Scientist: The target is the sigma subunit of a eukaryotic AP complex.

Target sequence: MIRFLLIQNKLGRTRLAKYFVHYDADQRHQLEKEVHRLVIGRNVKQTNFIEFRSHKIIYRRYAGLYFTICCDLNDNELAMLEAIHLFVETLNTYFETVCELNLIFDFHKVNLICDEVFLAGEIQETSKEVIINHVSQIDKF

Starting minibinder: PDPDDELFLDVVEEFEDMDEDVYRRFFRRNPYIRQRMKRIAREYIARHPGEVNDDIRELAELLENA

Predicted starting complex, target first:
């Protein structure tokens, strides 16, 4: 199962955090620092996954942002990468070229899209069109 | 701390490594946000003249001219 999902900038500031397992505030802070340290140092030729303690970190860099999932060692890395890809592509479609300013000024929408893709540590929705339709309907109210 | 200053510095922090055209496009598409940030940038520079670096100046100029 997915343990947490992060969006961080290159400086390590967390723009979105979803924790599906309980961590106290100090643990969250340390995990966010450690994840940033691990992913910022990698180059484009290296794989998009890292063994981390007794878990795996799967990440993708896009538009100066790092999208990171921490999951169990027996979880499917390719499914996690495809879920990140879907999330990034959905954000990019909804915002017409997503950038970090969307996470600052439109965080509520980013969070709603995140919840459509991921729920309770599981990949929930796999259709970009369904996600965008649901999020757009919330704006009507 | 002033929440407007914190917001402005947050936006400045990302501006250093972002494509200026992305910032221009965002503010052109969001004129209310642009006006808010323009006011905040002017007030920050007035209150903190010794803390104005090149990124703050460039972002403030972008907000004025976007």
């Amino acid at each position: 199962m997915i343990r947490f999902l992060l969006i961080q900038n290159k400086l390590g500031r967390t723009r979105l955090a979803k924790y599906f397992v309980h961590y106290d505030a100090d643990q969250r802070h340390q995990l966010e620092k450690e994840v940033h340290r691990l992913v910022i140092g990698r180059n484009v030729k290296q794989t998009n996954f890292i063994e981390f303690r007794s878990h795996k970190i799967i990440y993708r860099r896009y538009a100066g942002l790092y999208f990171t999932i921490c999951c169990d060692l027996n979880d499917n890395e390719l499914a996690m990468l495809e879920a990140i890809h879907l999330f990034v592509e959905t954000l990019n479609t909804y915002f017409e070229t997503v950038c970090e300013l969307n996470l600052i000024f439109d965080f509520h929408k980013v969070n709603l899209i995140c919840d459509e893709v991921f729920l309770a540590g599981e990949i929930q929705e796999t259709s970009k069109e369904v996600i965008i339709n649901h999020v757009s309907q919330i704006d009507k109210f | 701390p002033d929440p407007d200053d914190e917001l402005f510095l947050d936006v400045v922090e990302e501006f250093e490594d972002m494509d200026e055209d992305v910032y221009r496009r965002f503010f052109r598409r969001n004129p209310y946000i642009r006006q808010r940030m323009k006011r905040i940038a002017r007030e920050y520079i007035a209150r903190h003249p010794g803390e104005v670096n090149d990124d703050i100046r460039e972002l403030a100029e972008l907000l004025e001219n976007a």

Colleague: However plausible they seem, all the structures and binding effects here are computed rather than measured.

Scientist: Summarise what the first trial, D17S, means for binding.

Colleague: Predicted binding is essentially unaltered. Asp17, in the binder's first helix, forms a salt bridge with the target's Lys10, whereas serine only grazes that lysine. The charge pair apparently adds little, and the starting design remains the running best.

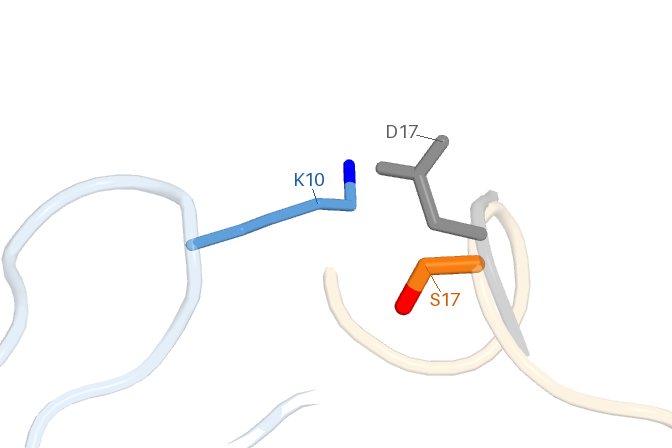
D17S beside the target's Lys10, with the old side chain in gray, the new one in orange and target residues in blue. In every panel, a dashed line is a polar contact in that particular model; the discussion ignores those that don't recur across predictions.

Scientist: Would Y23N with R29Y hurt the binder's grip?

Colleague: Yes, it is predicted to weaken greatly, so neither edit is kept. Both sit in the second helix, where Tyr23 rests against the target's Leu101, and Arg29 holds the target's Glu96 through a salt bridge and a backbone hydrogen bond. The variant has no reliable docked position. Losing either the nonpolar cover or the positive charge could be responsible.

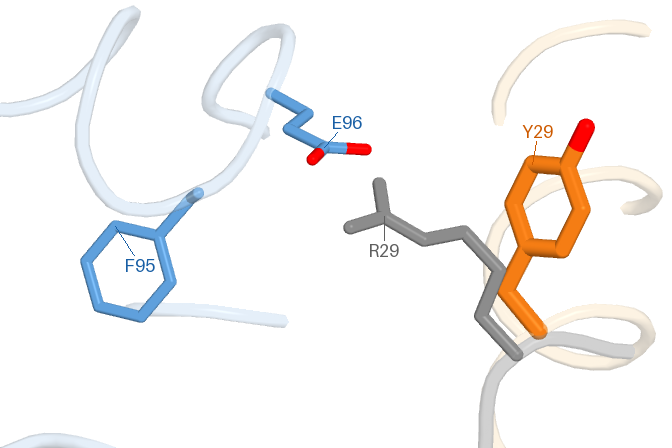
R29Y near the target's Phe95 and Glu96.

Scientist: Does binding rise after F26Y?

Colleague: Yes, predicted binding rises. Phe26, in the second helix, lies against the target's Leu101, Asn102 and Phe105. Tyrosine keeps the ring on Leu101 and Phe105 and adds a hydrogen bond to the target's Asp106. The hydroxyl probably helps by reaching a polar partner without sacrificing nonpolar packing. This becomes the running best.

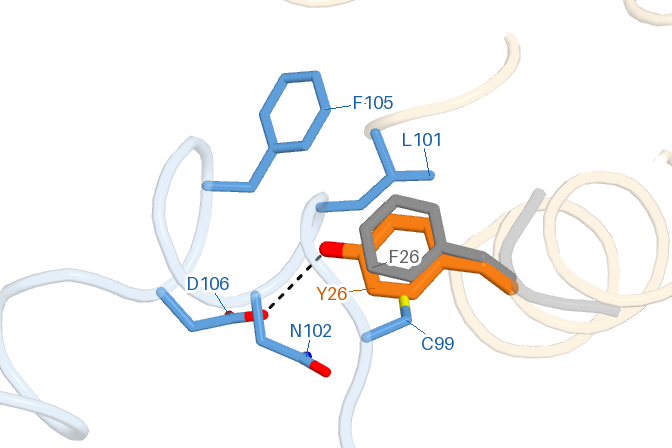
F26Y among the target's Leu101, Asn102, Phe105 and Asp106.

Scientist: If V11A were made, would binding suffer?

Colleague: No, it is actually expected to improve, and the edit carries forward. Val11, in the first helix, contacts the target's Leu101, Ile104 and Phe105, while alanine merely brushes Leu101. The binder shifts: its Leu7 reaches Ile104, and its Glu6 pairs with the target's Arg13 as its Glu13 loses salt bridges. The gain may come from that repositioning, since the reduced packing at position 11 does not explain it.

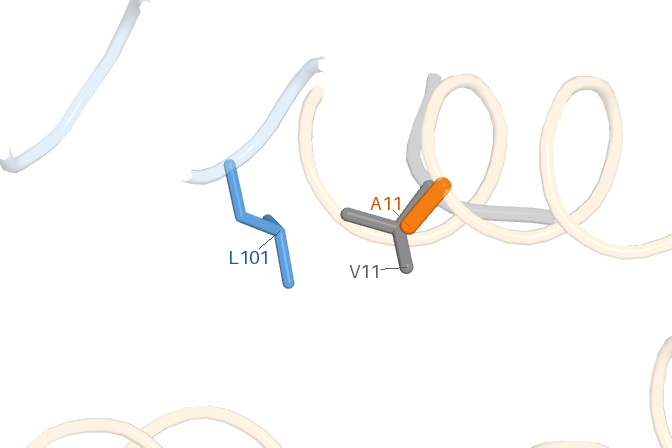
V11A near the target's Leu101, with the old binder laid onto the new pose.

Scientist: After R29V and I33K, does binding go down?

Colleague: Yes, it drops sharply in the prediction, and both edits are discarded. Before them, the binder's Arg29 pairs with the target's Glu96, and Ile33, in the third helix, sits against the target's Phe105. Afterwards no dependable complex emerges. Valine cannot form the salt bridge, and lysine brings charge to a nonpolar contact, so either could do the damage.

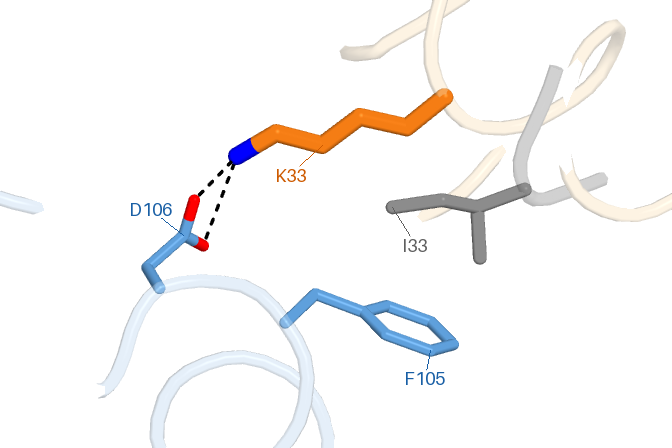
I33K beside the target's Phe105 and Asp106.

Scientist: Explain what E14A with Y23V does to binding.

Colleague: The pair enhances predicted binding and gives a new running best. Glu14, in the first helix, hydrogen-bonds to the backbone of the target's Glu100, but also puts two negative charges close together. Alanine keeps contact with Glu100 without that repulsion. Val23 still touches the target's Leu101, though it gives up tyrosine's contact with Cys99. The binder shifts again, and its Glu13 regains the salt bridge to the target's Arg13. Charge relief is a plausible cause, but neither edit is tested alone.

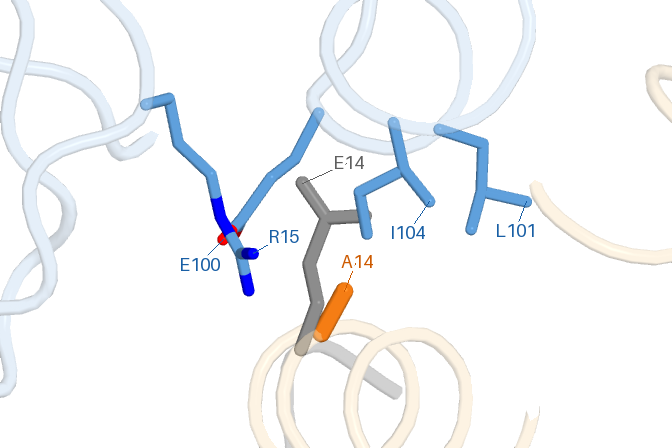
E14A near the target's Arg15, Glu100, Leu101 and Ile104, with the old binder laid onto the new pose.

Scientist: What is the binding consequence of M18L with Y26E?

Colleague: Much weaker predicted binding, so the running best stands. In the loop after the binder's first helix, Leu18 contacts the target's Cys99 and Leu101 just as methionine does. Glu26 hydrogen-bonds to the target's Asn102 but loses tyrosine's contacts with Phe105 and Asp106, and the binder's Phe27 comes off Leu101. I suspect Y26E, which replaces a ring with a negative charge beside nonpolar and acidic residues, though the pairing leaves that unproven.

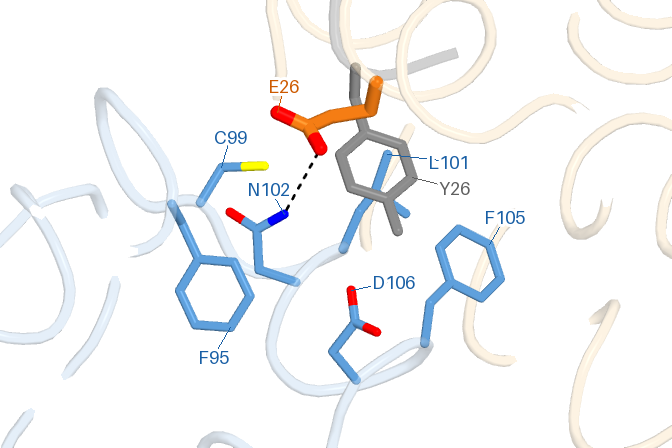
Y26E among the target's Cys99, Leu101, Asn102, Phe105 and Asp106.

Scientist: Would A11V, F15Y, D17G and Y32R together loosen the grip?

Colleague: No, they are predicted to tighten it, and all four carry forward. The restored Val11 touches the target's Ile104 as well as Phe105, the residue alanine contacts. Gly17 gives up a faint contact with the target's Lys10 and Leu11, and binder positions 15 and 32 have no lasting target contact before or after. Elsewhere, the binder's Arg25 gains a hydrogen bond to the backbone of the target's Glu96, while its Val23 leaves Leu101. Valine may suit the shifted binder better than the earlier arrangement, but no single edit can take the credit.

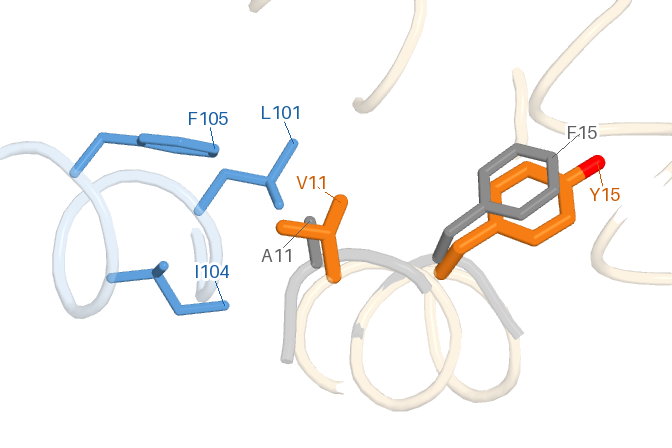
A11V and F15Y, shown with the target's Leu101, Ile104 and Phe105.

Scientist: Determine whether binding rises after V12L with E43Q.

Colleague: No, predicted binding stays flat, and the edits are dropped. Position 12 in the first helix and position 43 in the third make no persistent target contact in either form. Small contact changes elsewhere bring no net benefit.

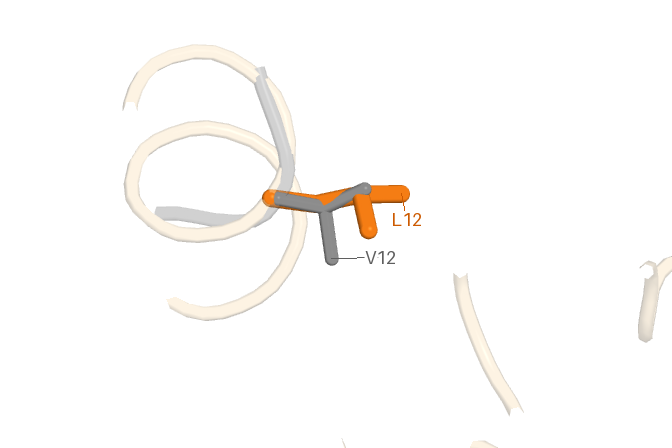
V12L, with no target residue close enough to be drawn.

Scientist: If Y44F were made, would binding suffer?

Colleague: No, it is expected to hold steady. Neither ring at this third-helix position engages the target, so removing the hydroxyl presumably costs nothing at the interface. The running best keeps Tyr44.

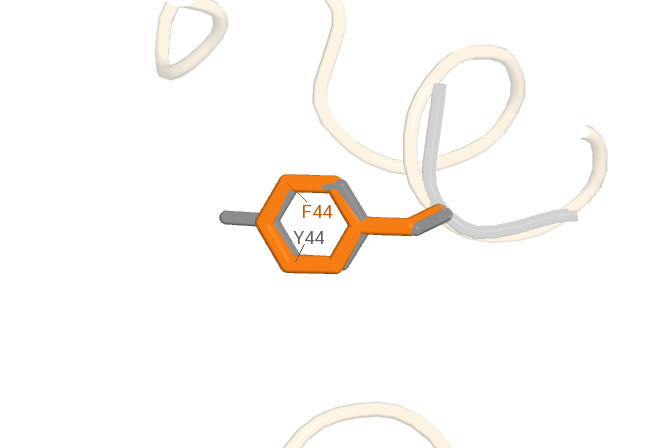
Y44F, with no target residue near enough to appear.

Scientist: Is binding going down after V22T?

Colleague: No, it stays level in the prediction. Val22, in the second helix, touches the target's Cys99, and the similarly shaped threonine does too. The binder's Arg25 loses its backbone hydrogen bond to the target's Glu96, while its Glu13 gains a hydrogen bond to the target's Asn9. This spot seems to tolerate some polarity, but Val22 stays.

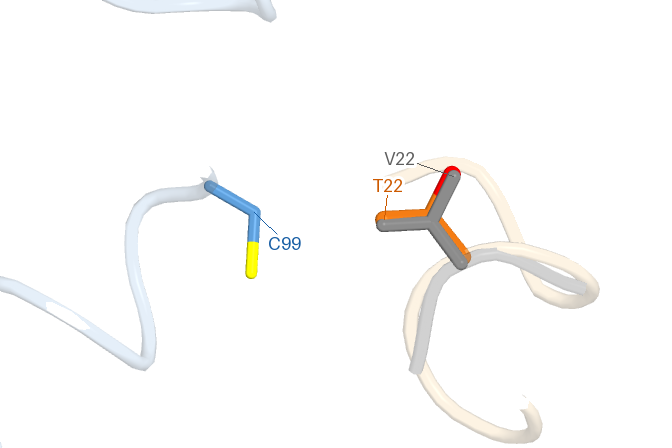
V22T beside the target's Cys99.

Scientist: Explain the effect of Y26R.

Colleague: It severely impairs predicted binding and is not kept. The binder's Tyr26 spans the target's Cys99, Leu101, Asn102 and Phe105 and hydrogen-bonds to Asp106. With arginine, the binder has no trustworthy placement. A positive charge might seem a good match for Asp106, but a flexible, charged chain probably cannot replace the ring on this largely nonpolar surface.

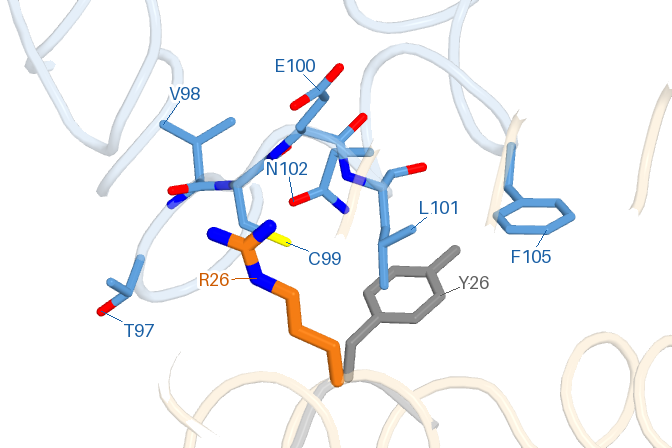
Y26R near the target's Cys99, Leu101, Asn102 and Phe105, with the variant laid onto the earlier design's pose.

Scientist: Summarise how M18T with A41S affects binding.

Colleague: Predicted binding is about the same, so the running best is unchanged. The binder's Met18 lies against the target's Cys99 and Leu101, while the shorter threonine just skims Cys99 and Glu100. The binder's Ala14 picks up contact with Leu101, perhaps compensating. Position 41, in the third helix, stays off the interface with either side chain.

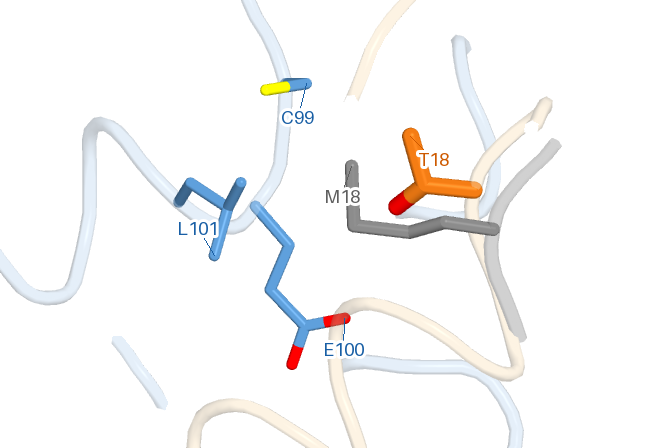
M18T near the target's Cys99, Glu100 and Leu101.

Scientist: Would I45M hurt the grip?

Colleague: No, predicted binding holds steady, and Ile45 is retained. Neither nonpolar side chain at this third-helix position makes a stable target contact. The binder's Tyr26 loses touch with the target's Asn102, at no evident cost.

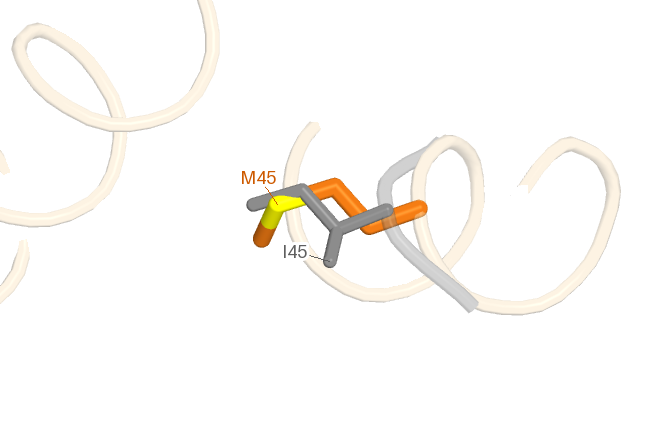
I45M, with no target residue within drawing range.

Scientist: Does Y26V raise binding?

Colleague: No, predicted binding falls, so Tyr26 stays. Valine still meets the target's Leu101 and Phe105, but loses Cys99, Asn102 and the hydrogen bond to Asp106. The binder's Leu7, Val11 and Phe27 also lose nonpolar contacts. The decline is milder than with arginine, which suggests that nonpolar character does part of the job here, while the ring's reach and its hydroxyl supply the rest.

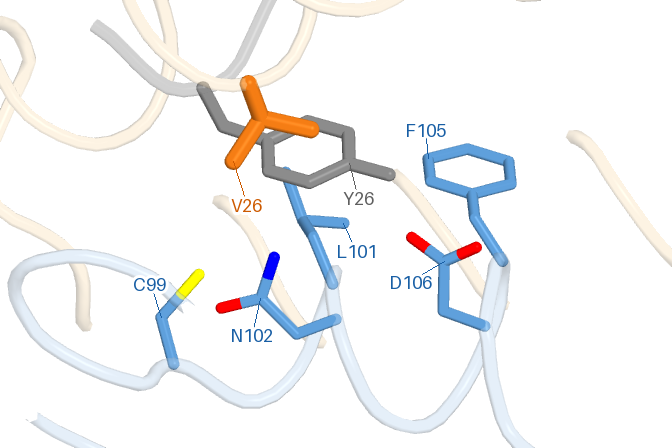
Y26V among the target's Cys99, Leu101, Asn102, Phe105 and Asp106.

Scientist: If M18T and V22T were combined, would binding suffer?

Colleague: No, it is expected to remain about level, and the pair is not adopted. The binder's Thr18 loses methionine's packing and only lightly meets the target's Cys99 and Glu100, while its Thr22 preserves valine's contact with Cys99. Its Val23 returns to the target's Leu101. The area around Cys99 appears forgiving even with both edits present.

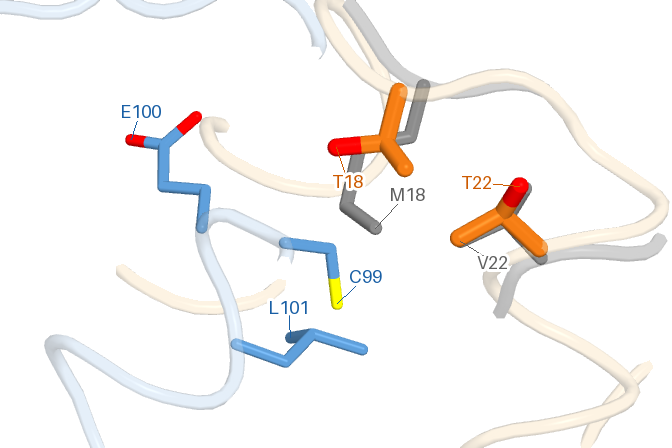
M18T and V22T near the target's Cys99, Glu100 and Leu101.

Scientist: After E16Q, does binding go down?

Colleague: No, predicted binding barely moves, and the edit is left out. At this first-helix position, glutamate and glutamine both just graze the target's Leu11, so the charge probably matters little.

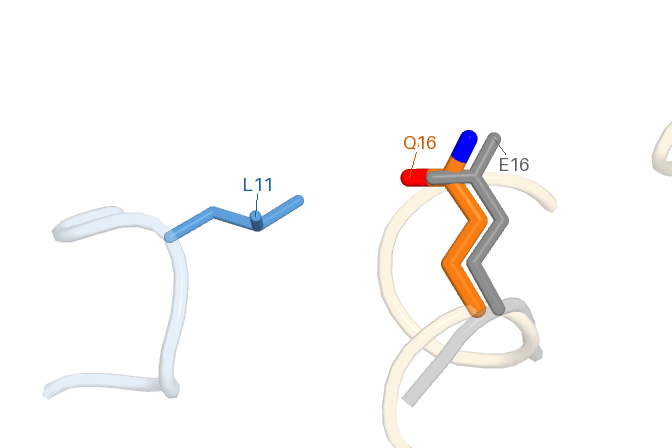
E16Q beside the target's Leu11.

Scientist: Which design comes out best overall?

Colleague: The one from the eighth trial, which has a confidently modelled interface and is predicted to bind far better than the start. It carries E14A, F15Y, D17G, Y23V, F26Y and Y32R, with position 11 back at valine.

Final sequence: PDPDDELFLDVVEAYEGMDEDVVRRYFRRNPRIRQRMKRIAREYIARHPGEVNDDIRELAELLENA

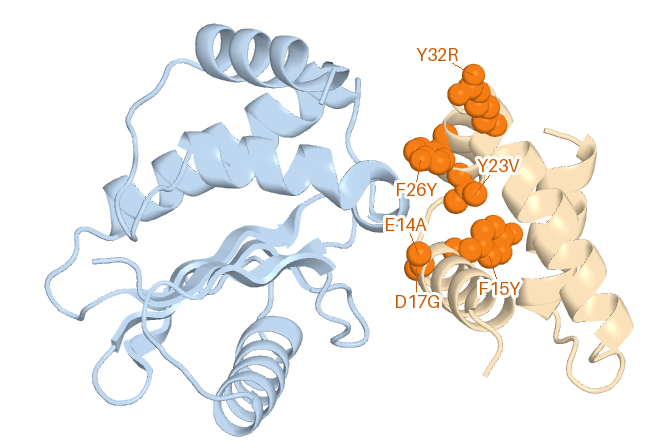
The whole final complex, with the target in pale blue, the binder in pale orange and side chains that differ from the start as orange spheres.

Scientist: So what does this target want from a binder?

Colleague: The predictions favor nonpolar cover over the target's Leu101, Ile104 and Phe105, supplied by the binder's Leu7, Val11, Met18, Phe27, Ile33 and Met37 together with Tyr26. Position 26 gives the clearest preference: an aromatic ring with a hydroxyl that reaches the target's Asp106. Position 11 takes a small nonpolar residue, whose best size seems to depend on its surroundings.

Around that patch, the predicted interface pairs opposite charges. The binder's Asp10 meets the target's Arg13 and Arg15, and its Glu13 also meets Arg13, while its Arg25 and Arg29 engage the target's Glu96. A small neutral residue at binder position 14 appears to suit the target's Glu100, though that evidence comes from paired edits.

The predictions argue against charged or small side chains at binder position 26 and, less certainly, against removing Arg29 or putting a charge at position 33. Binder positions 18 and 22 tolerate threonine, and conservative edits away from the interface leave predicted binding much as it is.